Q: How can a nanobody grip a surface where aromatic side chains lie among charged and polar groups, burying the former without stranding the latter? The target is a DUF3888 domain-containing protein from Bacillaceae, possibly a single domain of it.

Target sequence: MKRYIIIGMSMLMLSSSLFFKEARAYNRDSKDFPQFSQSSKDNHQLYGYFFLDLFQDEIFQSIKEYYNDSTINGYATPWWQKYDMVRITQGNSHKDIKGFSYVLKITLLPSNGNGKIFGTDTLYFAVEPMRINKQNLPKNLPAIKLIKYDHKEAPTKK

Starting nanobody: QVQLVESGGGSVQAGGSLRLSCAASGRTFGIAIMAWFRQAPGKERENVAVIITNIDETYYAESVKGRFTISRDNAKNTVYLQMNSLKPEDTAVYYCAAFEASPFGGSGSFPKDYWGQGTQVTVSS

Folding the sequences together gives this model.
């Protein structure tokens, strides 16, 4: 009895403190200075969306070239790695990466306008930030270049 | 633009069953994935079950495989979680989630995820 009562009271107090239901949801109409999440996972997910938005033309072109299917016009988030859709590492001397400072690894689920999922695709881009918005770049040294496209079947029953 | 409302939570003895419902309303056209997550006190929110709406394929966390079943009623835009053989470890707030597919070409237009307010499930020994 005494152990269960103490545990029950502790769980109740923890439950109350863990349910901070104050929504810090983004509101585009707010005039308040934005608040920043303390969650590293939430912040990392937003970095992923930031990179997807920044390079969406290159990503979409790569997907179109892979599938040759005009109904594919977007993507969904891979729920099992939604905090980790985009990973980044430093570039190296590999022939396809030489001259680029970073490599992005992007996992997403190409889709059409009715929610169909065509695959679990991982795209690798070599990126050189110093070349973003530069004109007259050599063809072999763009700001961003697809260096690998890995396709896996859409998630199915396991 | 999408609202999710869970129902069906409550208290049950170990070995019992509950059925959760999640009614989706609003602009559900672009929803590609619906899922159930749960969060026990002091733990991270975890995925429990997933349904890919276009092909009705499902996925389950190892801890619930064989005991839980996710299903969908397209006519009502409702997803269910049938929970059988419940254990005290299943005690959590259960959240319905929906993940949209987003077209390319819009700035700041990400595939949004939508969440319900959650429903409490408590399993007693």
């Amino acid at each position: 009895m005494k152990r269960y009562i103490i545990i029950g009271m502790s769980m109740l107090m923890l439950s109350s403190s863990l349910f901070f239901k104050e929504a810090r949801a983004y509101n585009r109409d707010s005039k308040d200075f934005p608040q920043f999440s303390q969650s590293s996972k939430d912040n990392h997910q937003l970095y992923g969306y930031f990179f997807l938005d920044l390079f969406q033309d290159e990503i979409f072109q790569s997907i179109k070239e892979y599938y040759n299917d005009s109904t594919i016009n977007g993507y969904a988030t891979p729920w099992w790695q939604k905090y980790d859709m985009v990973r980044i590492t430093q570039g190296n001397s590999h022939k396809d990466i030489k001259g680029f400072s970073y490599v992005l690894k992007i996992t997403l689920l190409p889709s059409n306008g009715n929610g169909k999922i065509f695959g679990t695709d991982t795209l690798y881009f070599a990126v050189e930030p110093m070349r973003i918005n530069k004109q007259n770049l050599p063809k072999n040294l763009p700001a961003i270049k697809l260096i690998k496209y890995d396709h896996k079947e859409a998630p199915t029953k396991k | 633009q999408v609202q999710l409302v869970e129902s069906g939570g409550g208290s049950v003895q170990a070995g019992g069953s509950l059925r959760l419902s999640c009614a989706a309303s609003g602009r559900t056209f672009g929803i590609a994935i619906m899922a159930w997550f749960r969060q026990a006190p002091g733990k991270e929110r975890e995925n429990v079950a997933v349904i890919i709406t276009n092909i009705d394929e499902t996925y389950y966390a190892e801890s619930v495989k064989g005991r839980f079943t996710i299903s969908r009623d397209n006519a009502k835009n409702t997803v269910y979680l049938q929970m059988n053989s419940l254990k005290p470890e299943d005690t959590a707030v259960y959240y319905c989630a929906a993940f949209e597919a987003s077209p390319f070409g819009g700035s700041g237009s990400f595939p949004k995820d939508y969440w319900g307010q959650g429903t409490q499930v408590t399993v007693s020994s």

A: It needs complementary shapes, and partners for the polar groups it covers. All structures and effects here are predictions from a model, untested by experiment. Numbering is sequential along each chain. Every mutation is in the nanobody, and each design is compared with the template, the best sequence so far.

Q: What does Gly105→Leu do in CDR3?

A: The starting nanobody has no reliable docking position, so Gly105 has no known partner. Computed binding goes down, and the placement stays uncertain. Leucine may restrict a loop that needs glycine's flexibility.

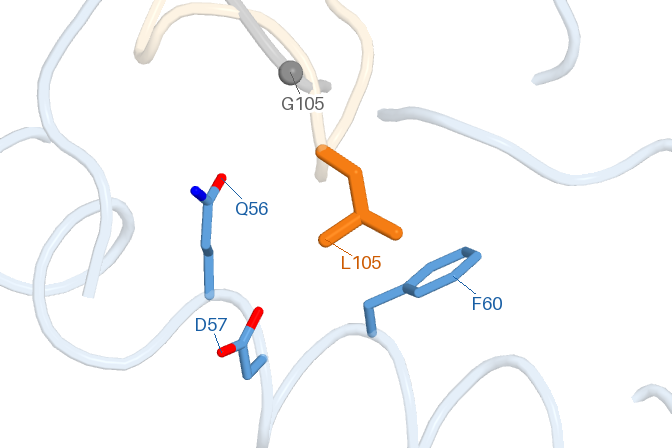
Gly105→Leu near target Gln56, Asp57 and Phe60, with the old binder overlaid on the new pose and, as in all close-ups, the old side chain gray, the new orange and target residues blue. The close-ups each come from a single predicted structure, whose polar contacts are dashed; only those that persist from model to model count as bonds in the text.

Q: And Phe29→Tyr/Phe110→Leu, in CDR1 and CDR3?

A: Neither phenylalanine has dependable contacts. The predicted effect is negative. One mutation adds a hydroxyl and the other removes a ring, but no clear pose emerges to show which matters.

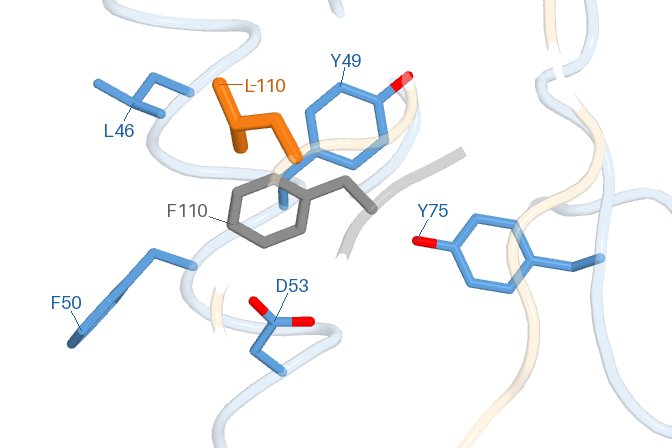
Phe110→Leu with target Leu46, Tyr49, Phe50, Asp53 and Tyr75.

Q: What about Ala32→Ser/Glu57→Leu/Phe104→Val, one in each CDR?

A: What these residues touch is unresolved. The modelled interface deteriorates, still without a settled geometry. Added polarity, a lost charge and a lost aromatic ring arrive together, so the cause is open.

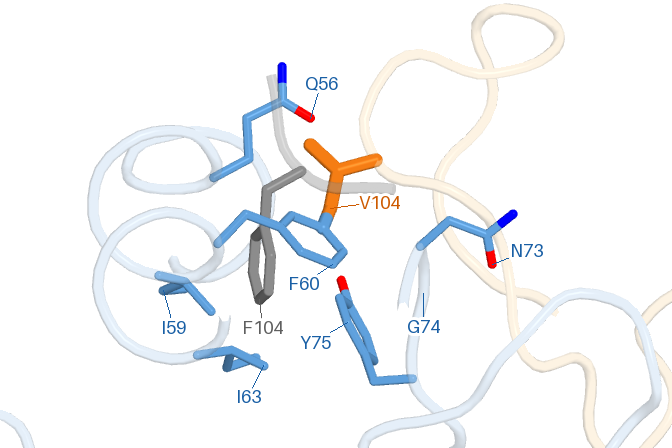
Phe104→Val with target Gln56, Ile59, Phe60, Ile63 and Tyr75.

Q: How does Ala101→Pro/Gly108→Asp/Pro111→Ser fare?

A: These CDR3 positions have no assignable partners, and predicted affinity is lower. Changing prolines and glycine could alter the loop's shape, though the docking is too uncertain to check.

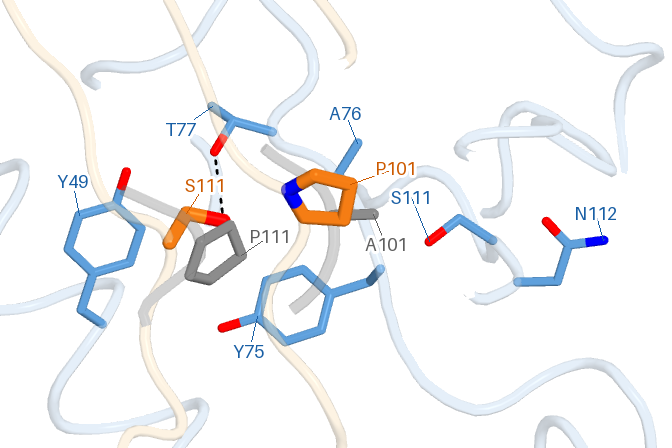
Pro111→Ser and Ala101→Pro with target Tyr49, Tyr75, Ala76, Thr77 and Ser111.

Q: Suppose the design is Ile31→Thr/Ile33→Asn/Gly106→Tyr?

A: Neither the CDR1 isoleucines nor the CDR3 glycine can be placed against the target. The combination is predicted to destabilize the complex. It makes CDR1 more polar and CDR3 bulkier, but no trustworthy contacts explain the result.

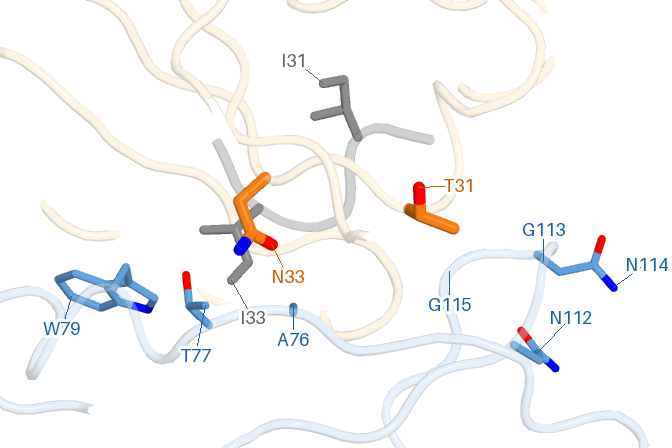
Ile33→Asn and Ile31→Thr with target Ala76, Thr77, Trp79 and Asn112 through Gly115.

Q: What happens with Ser102→Pro alone?

A: Ser102, in CDR3, has no established contact. Computed binding goes down, with the pose still unresolved. Proline restricts the backbone and removes its amide hydrogen, and either could be costly here.

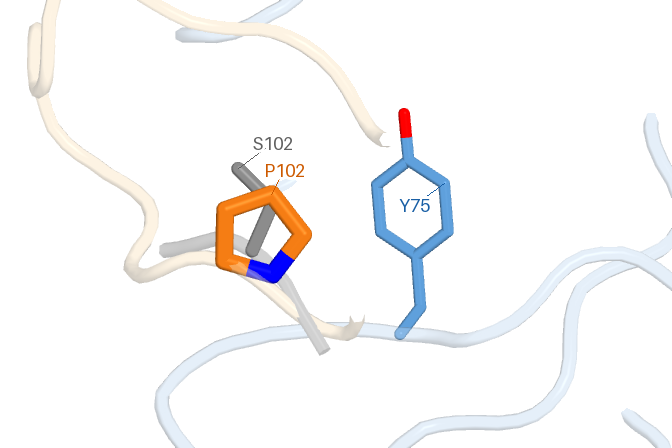
Ser102→Pro with target Tyr75.

Q: And Ile31→Leu/Thr58→Phe?

A: The partners of these CDR1 and CDR2 residues are unknown. Predicted affinity is about the same, so the template stays. Reshaping one side chain and making the other aromatic yields no definite docking.

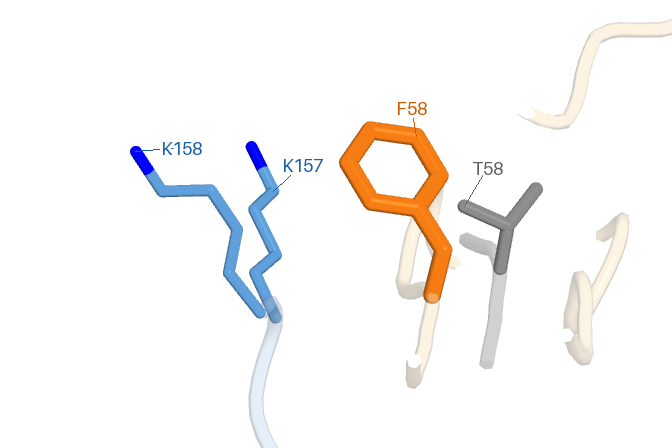
Thr58→Phe with target Lys157 and Lys158.

Q: What comes of Pro103→Ile/Ser107→Val in CDR3?

A: Neither old residue has a reliable contact. The predicted effect is roughly neutral and the design is set aside. These branched hydrophobic side chains find no clear place on the target.

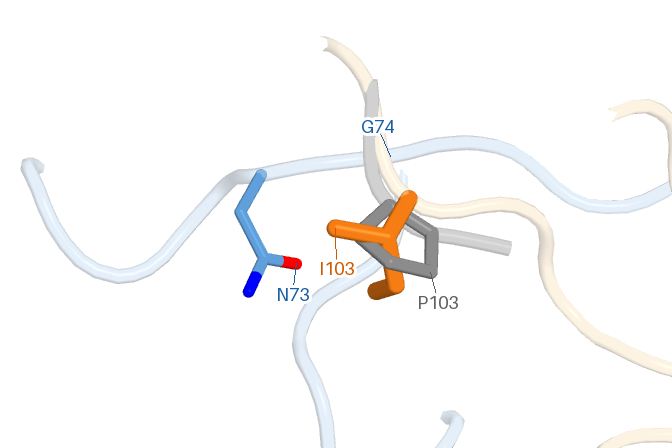
Pro103→Ile with target Asn73 and Gly74.

Q: How about Asn54→Asp in CDR2?

A: Asn54 has no defined partner. Computed binding hardly moves, and the template is retained. Aspartate keeps the shape and adds a negative charge, but the placement remains doubtful.

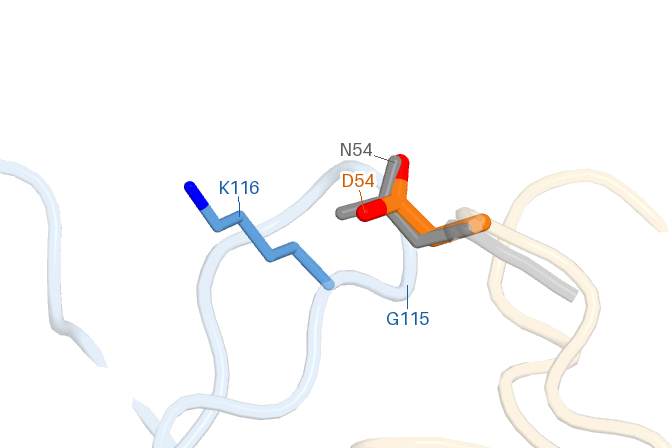
Asn54→Asp with target Gly115 and Lys116.

Q: And Glu57→Asp, in the same loop?

A: Glu57 cannot be located on the target with confidence. Predicted affinity is essentially unchanged. The shorter acid does rest against target Thr156, but that brings no evident advantage and is not carried forward.

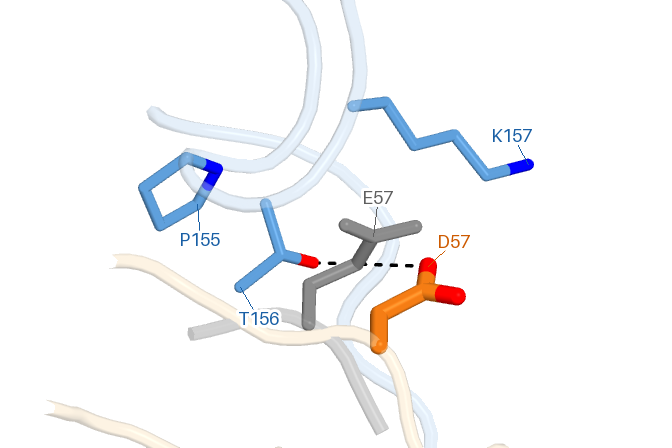
Glu57→Asp with target Pro155, Thr156 and Lys157.

Q: What does Gly105→Arg/Ser107→Lys/Pro111→Leu do?

A: These CDR3 residues lack known contacts. The modelled interface deteriorates, and no firm pose appears. Both replacements of Gly105 occur in poorer designs, consistent with a need for glycine, though the added charges or lost proline could be responsible here.

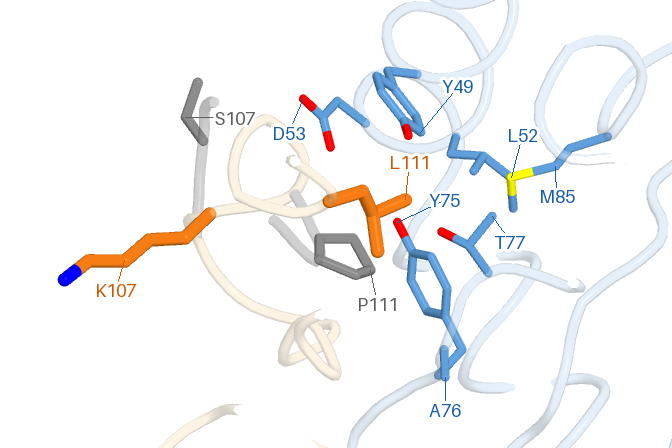
Pro111→Leu and Ser107→Lys with target Tyr49, Leu52, Asp53, Tyr75 and Met85.

Q: What about Phe104→Asp by itself?

A: The ring's surroundings are undetermined in the template. The mutation is predicted to destabilize the complex. The docking stays ambiguous, but this result and the earlier design containing valine both fit a preference for a large hydrophobic side chain.

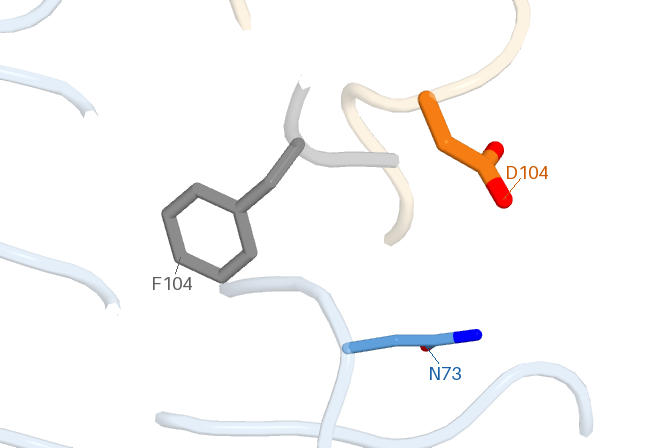
Phe104→Asp with target Asn73, the old binder overlaid on the new pose.

Q: How does Gly30→Arg/Phe110→Gly turn out?

A: Neither Gly30 in CDR1 nor Phe110 in CDR3 has an identifiable partner. Computed binding goes up, and this design becomes the template. Arg30 makes no persistent target contact, while Gly110 only grazes target Leu46 and Tyr49, so new contacts at these positions do not explain the gain. Removing the ring may let CDR3 settle, but the arginine's contribution cannot be separated out.

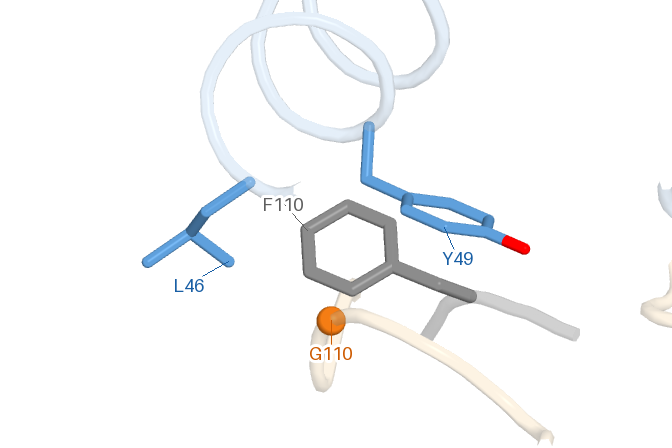
Phe110→Gly with target Leu46 and Tyr49, the old binder overlaid on the new pose.

Q: On that template, what does Ile55→Leu/Ser102→Val do?

A: Ile55, in CDR2, has no consistent contact. Ser102 lies against target Tyr75, and their backbones hydrogen-bond. The modelled interface improves, and both mutations are kept.

Leu55 now reaches target Lys116, and Val102 preserves both interactions with Tyr75, although nanobody Pro111 loses touch with target Gln45. Leucine may suit the hydrocarbon part of the lysine, and valine favors the extended backbone used in strand pairing, which proline would disrupt. Either mutation could account for the gain.

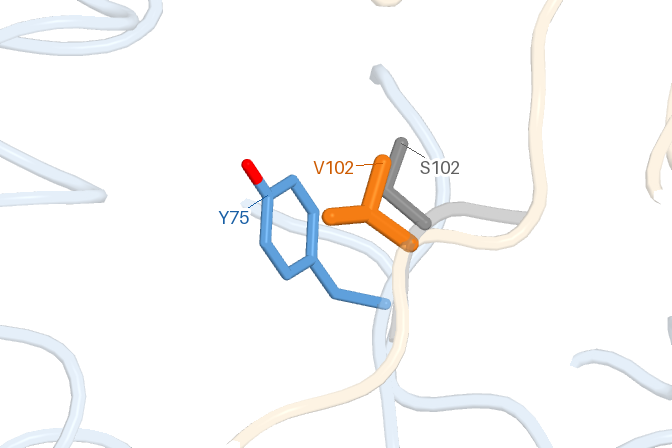
Ser102→Val with target Tyr75.

Q: And Ala101→Pro/Val102→Ser?

A: Ala101 only brushes target Tyr75, Ser111 and Asn112, while Val102 packs and pairs backbones with Tyr75. Predicted affinity is lower, so the template stands.

Pro101 barely reaches Tyr75 and Ser111, and Ser102 keeps the valine's interactions. Elsewhere, nanobody Phe99 loses its packing on target Thr77, and nanobody Phe104 on target Gln56. The loop may sit less snugly, though neither mutation can be singled out.

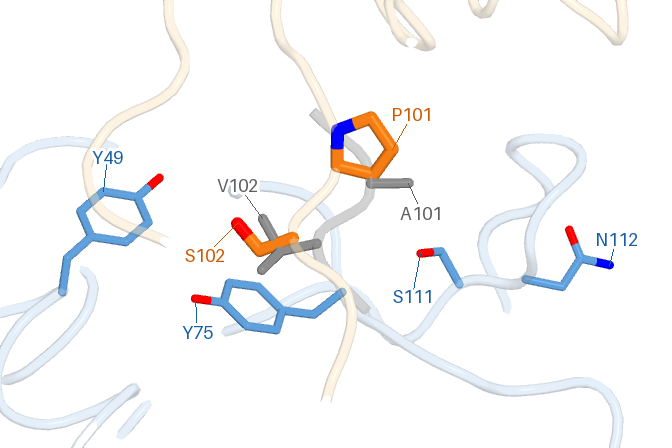
Val102→Ser and Ala101→Pro with target Tyr49, Tyr75, Ser111 and Asn112.

Q: What happens with Gly110→Ser?

A: In the current template, Gly110 has no lasting contact with the target. The predicted effect is negative, and glycine stays. Ser110 packs against target Tyr49 and hydrogen-bonds to target Asp53, so added contacts need not help. Together with the phenylalanine and leucine designs, this suggests that the loop benefits from glycine's small size or backbone freedom.

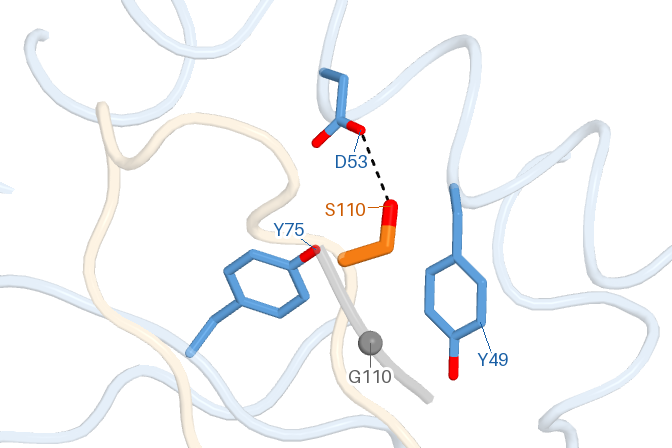
Gly110→Ser with target Tyr49, Asp53 and Tyr75, the old binder overlaid on the new pose.

Q: What about Phe99→Leu, near the start of CDR3?

A: Phe99 rests on target Thr77, Trp79 and Lys82. The mutation is predicted to stabilize the complex and joins the template.

Leu99 keeps only Trp79, and the nanobody shifts. Its Ala32 now meets target Ile117, its Ala35 meets Trp79, and its framework Phe37 meets Lys82. Meanwhile, nanobody Asp113 loses a hydrogen bond to target Gln45 and a salt bridge to Lys82, and nanobody Trp115 leaves that lysine. The bulky ring may have been holding the surfaces apart, with a smaller side chain allowing a better overall fit.

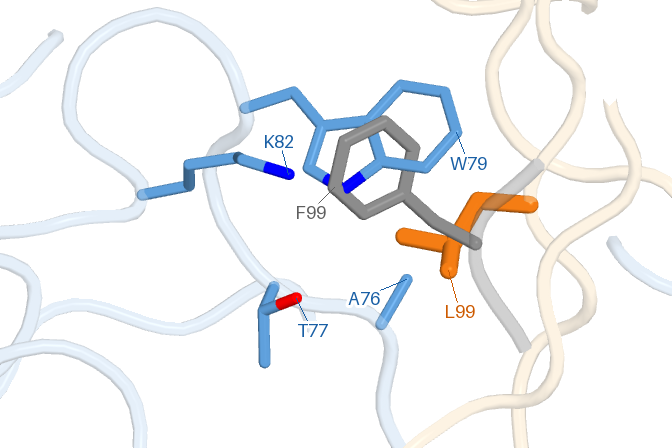
Phe99→Leu with target Ala76, Thr77, Trp79 and Lys82.

Q: And Leu99→Glu/Ala101→Pro/Asp113→Glu?

A: Leu99 and Asp113 both lean on target Trp79, while Ala101 skims target Tyr75, Ala76 and Ser111. Computed binding goes up, and all three mutations are adopted.

Glu99 packs against target Ala76, Thr77 and Trp79, hydrogen-bonding to the backbone and side chain of Thr77 and to Trp79. Pro101 fits against target Ala76, Ser111 and Gly115. Glu113 stays on Trp79, hydrogen-bonds to target Gln45 and Tyr49, and forms a salt bridge with target Lys82. Elsewhere, the backbone of nanobody Arg45 gains a hydrogen bond to target Lys41, while nanobody Asn54 stops packing on target Ile117.

Glu99, slimmer than phenylalanine, plausibly adds polar partners without crowding, and Glu113 seems to reach groups that the shorter aspartate misses in this pose. No mutation is isolated, and Pro101 also appears in poorer designs, so its value may depend on its neighbors.

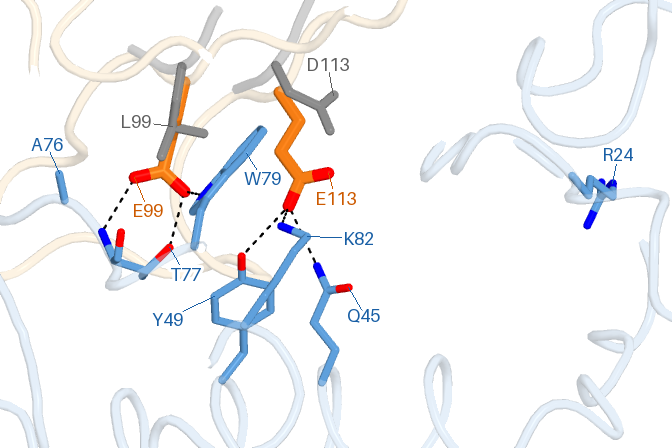
Leu99→Glu and Asp113→Glu with target Gln45, Tyr49, Thr77, Trp79 and Lys82.

Q: Which design is best overall?

A: That last one, with far higher predicted affinity than the start and a confidently modelled interface. Its net changes are Gly30→Arg/Ile55→Leu/Phe99→Glu/Ala101→Pro/Ser102→Val/Phe110→Gly/Asp113→Glu.

Final nanobody: QVQLVESGGGSVQAGGSLRLSCAASGRTFRIAIMAWFRQAPGKERENVAVIITNLDETYYAESVKGRFTISRDNAKNTVYLQMNSLKPEDTAVYYCAAEEPVPFGGSGSGPKEYWGQGTQVTVSS

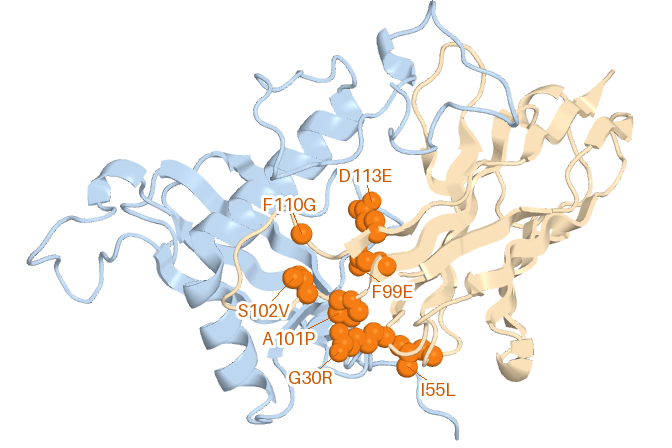
The whole final complex, with the target pale blue, the binder pale orange and side chains that differ from the start as orange spheres.

Q: What does this target want from a binder?

A: The predictions favor hydrophobic cover for target Trp79 and Trp80, supplied by nanobody Ile33, Ala35, Phe37, Val50, Ile52, Tyr59 and Ala97. Around this core they favor long acids: Glu99 for target Thr77 and Trp79, and Glu113 for target Gln45, Tyr49 and Lys82. In CDR2, Leu55 covers target Ile117, Ala154 and Pro155, while Glu57 pairs with target Lys152.

In CDR3, the modelled interface relies on backbone pairing, from Val102 to target Tyr75 and from Phe104 to target Asn73. It also places a large aromatic ring at 104 against target Ile59, Phe60 and Ile63, with Pro101 and Pro111 providing compact packing. Glycine is favored at 110 and at 105, whose backbone hydrogen-bonds to target Gln56.

The predictions argue against phenylalanine at 99, proline at 102, aspartate at 104, leucine at 105, and a side chain at 110, even one that gains a hydrogen bond.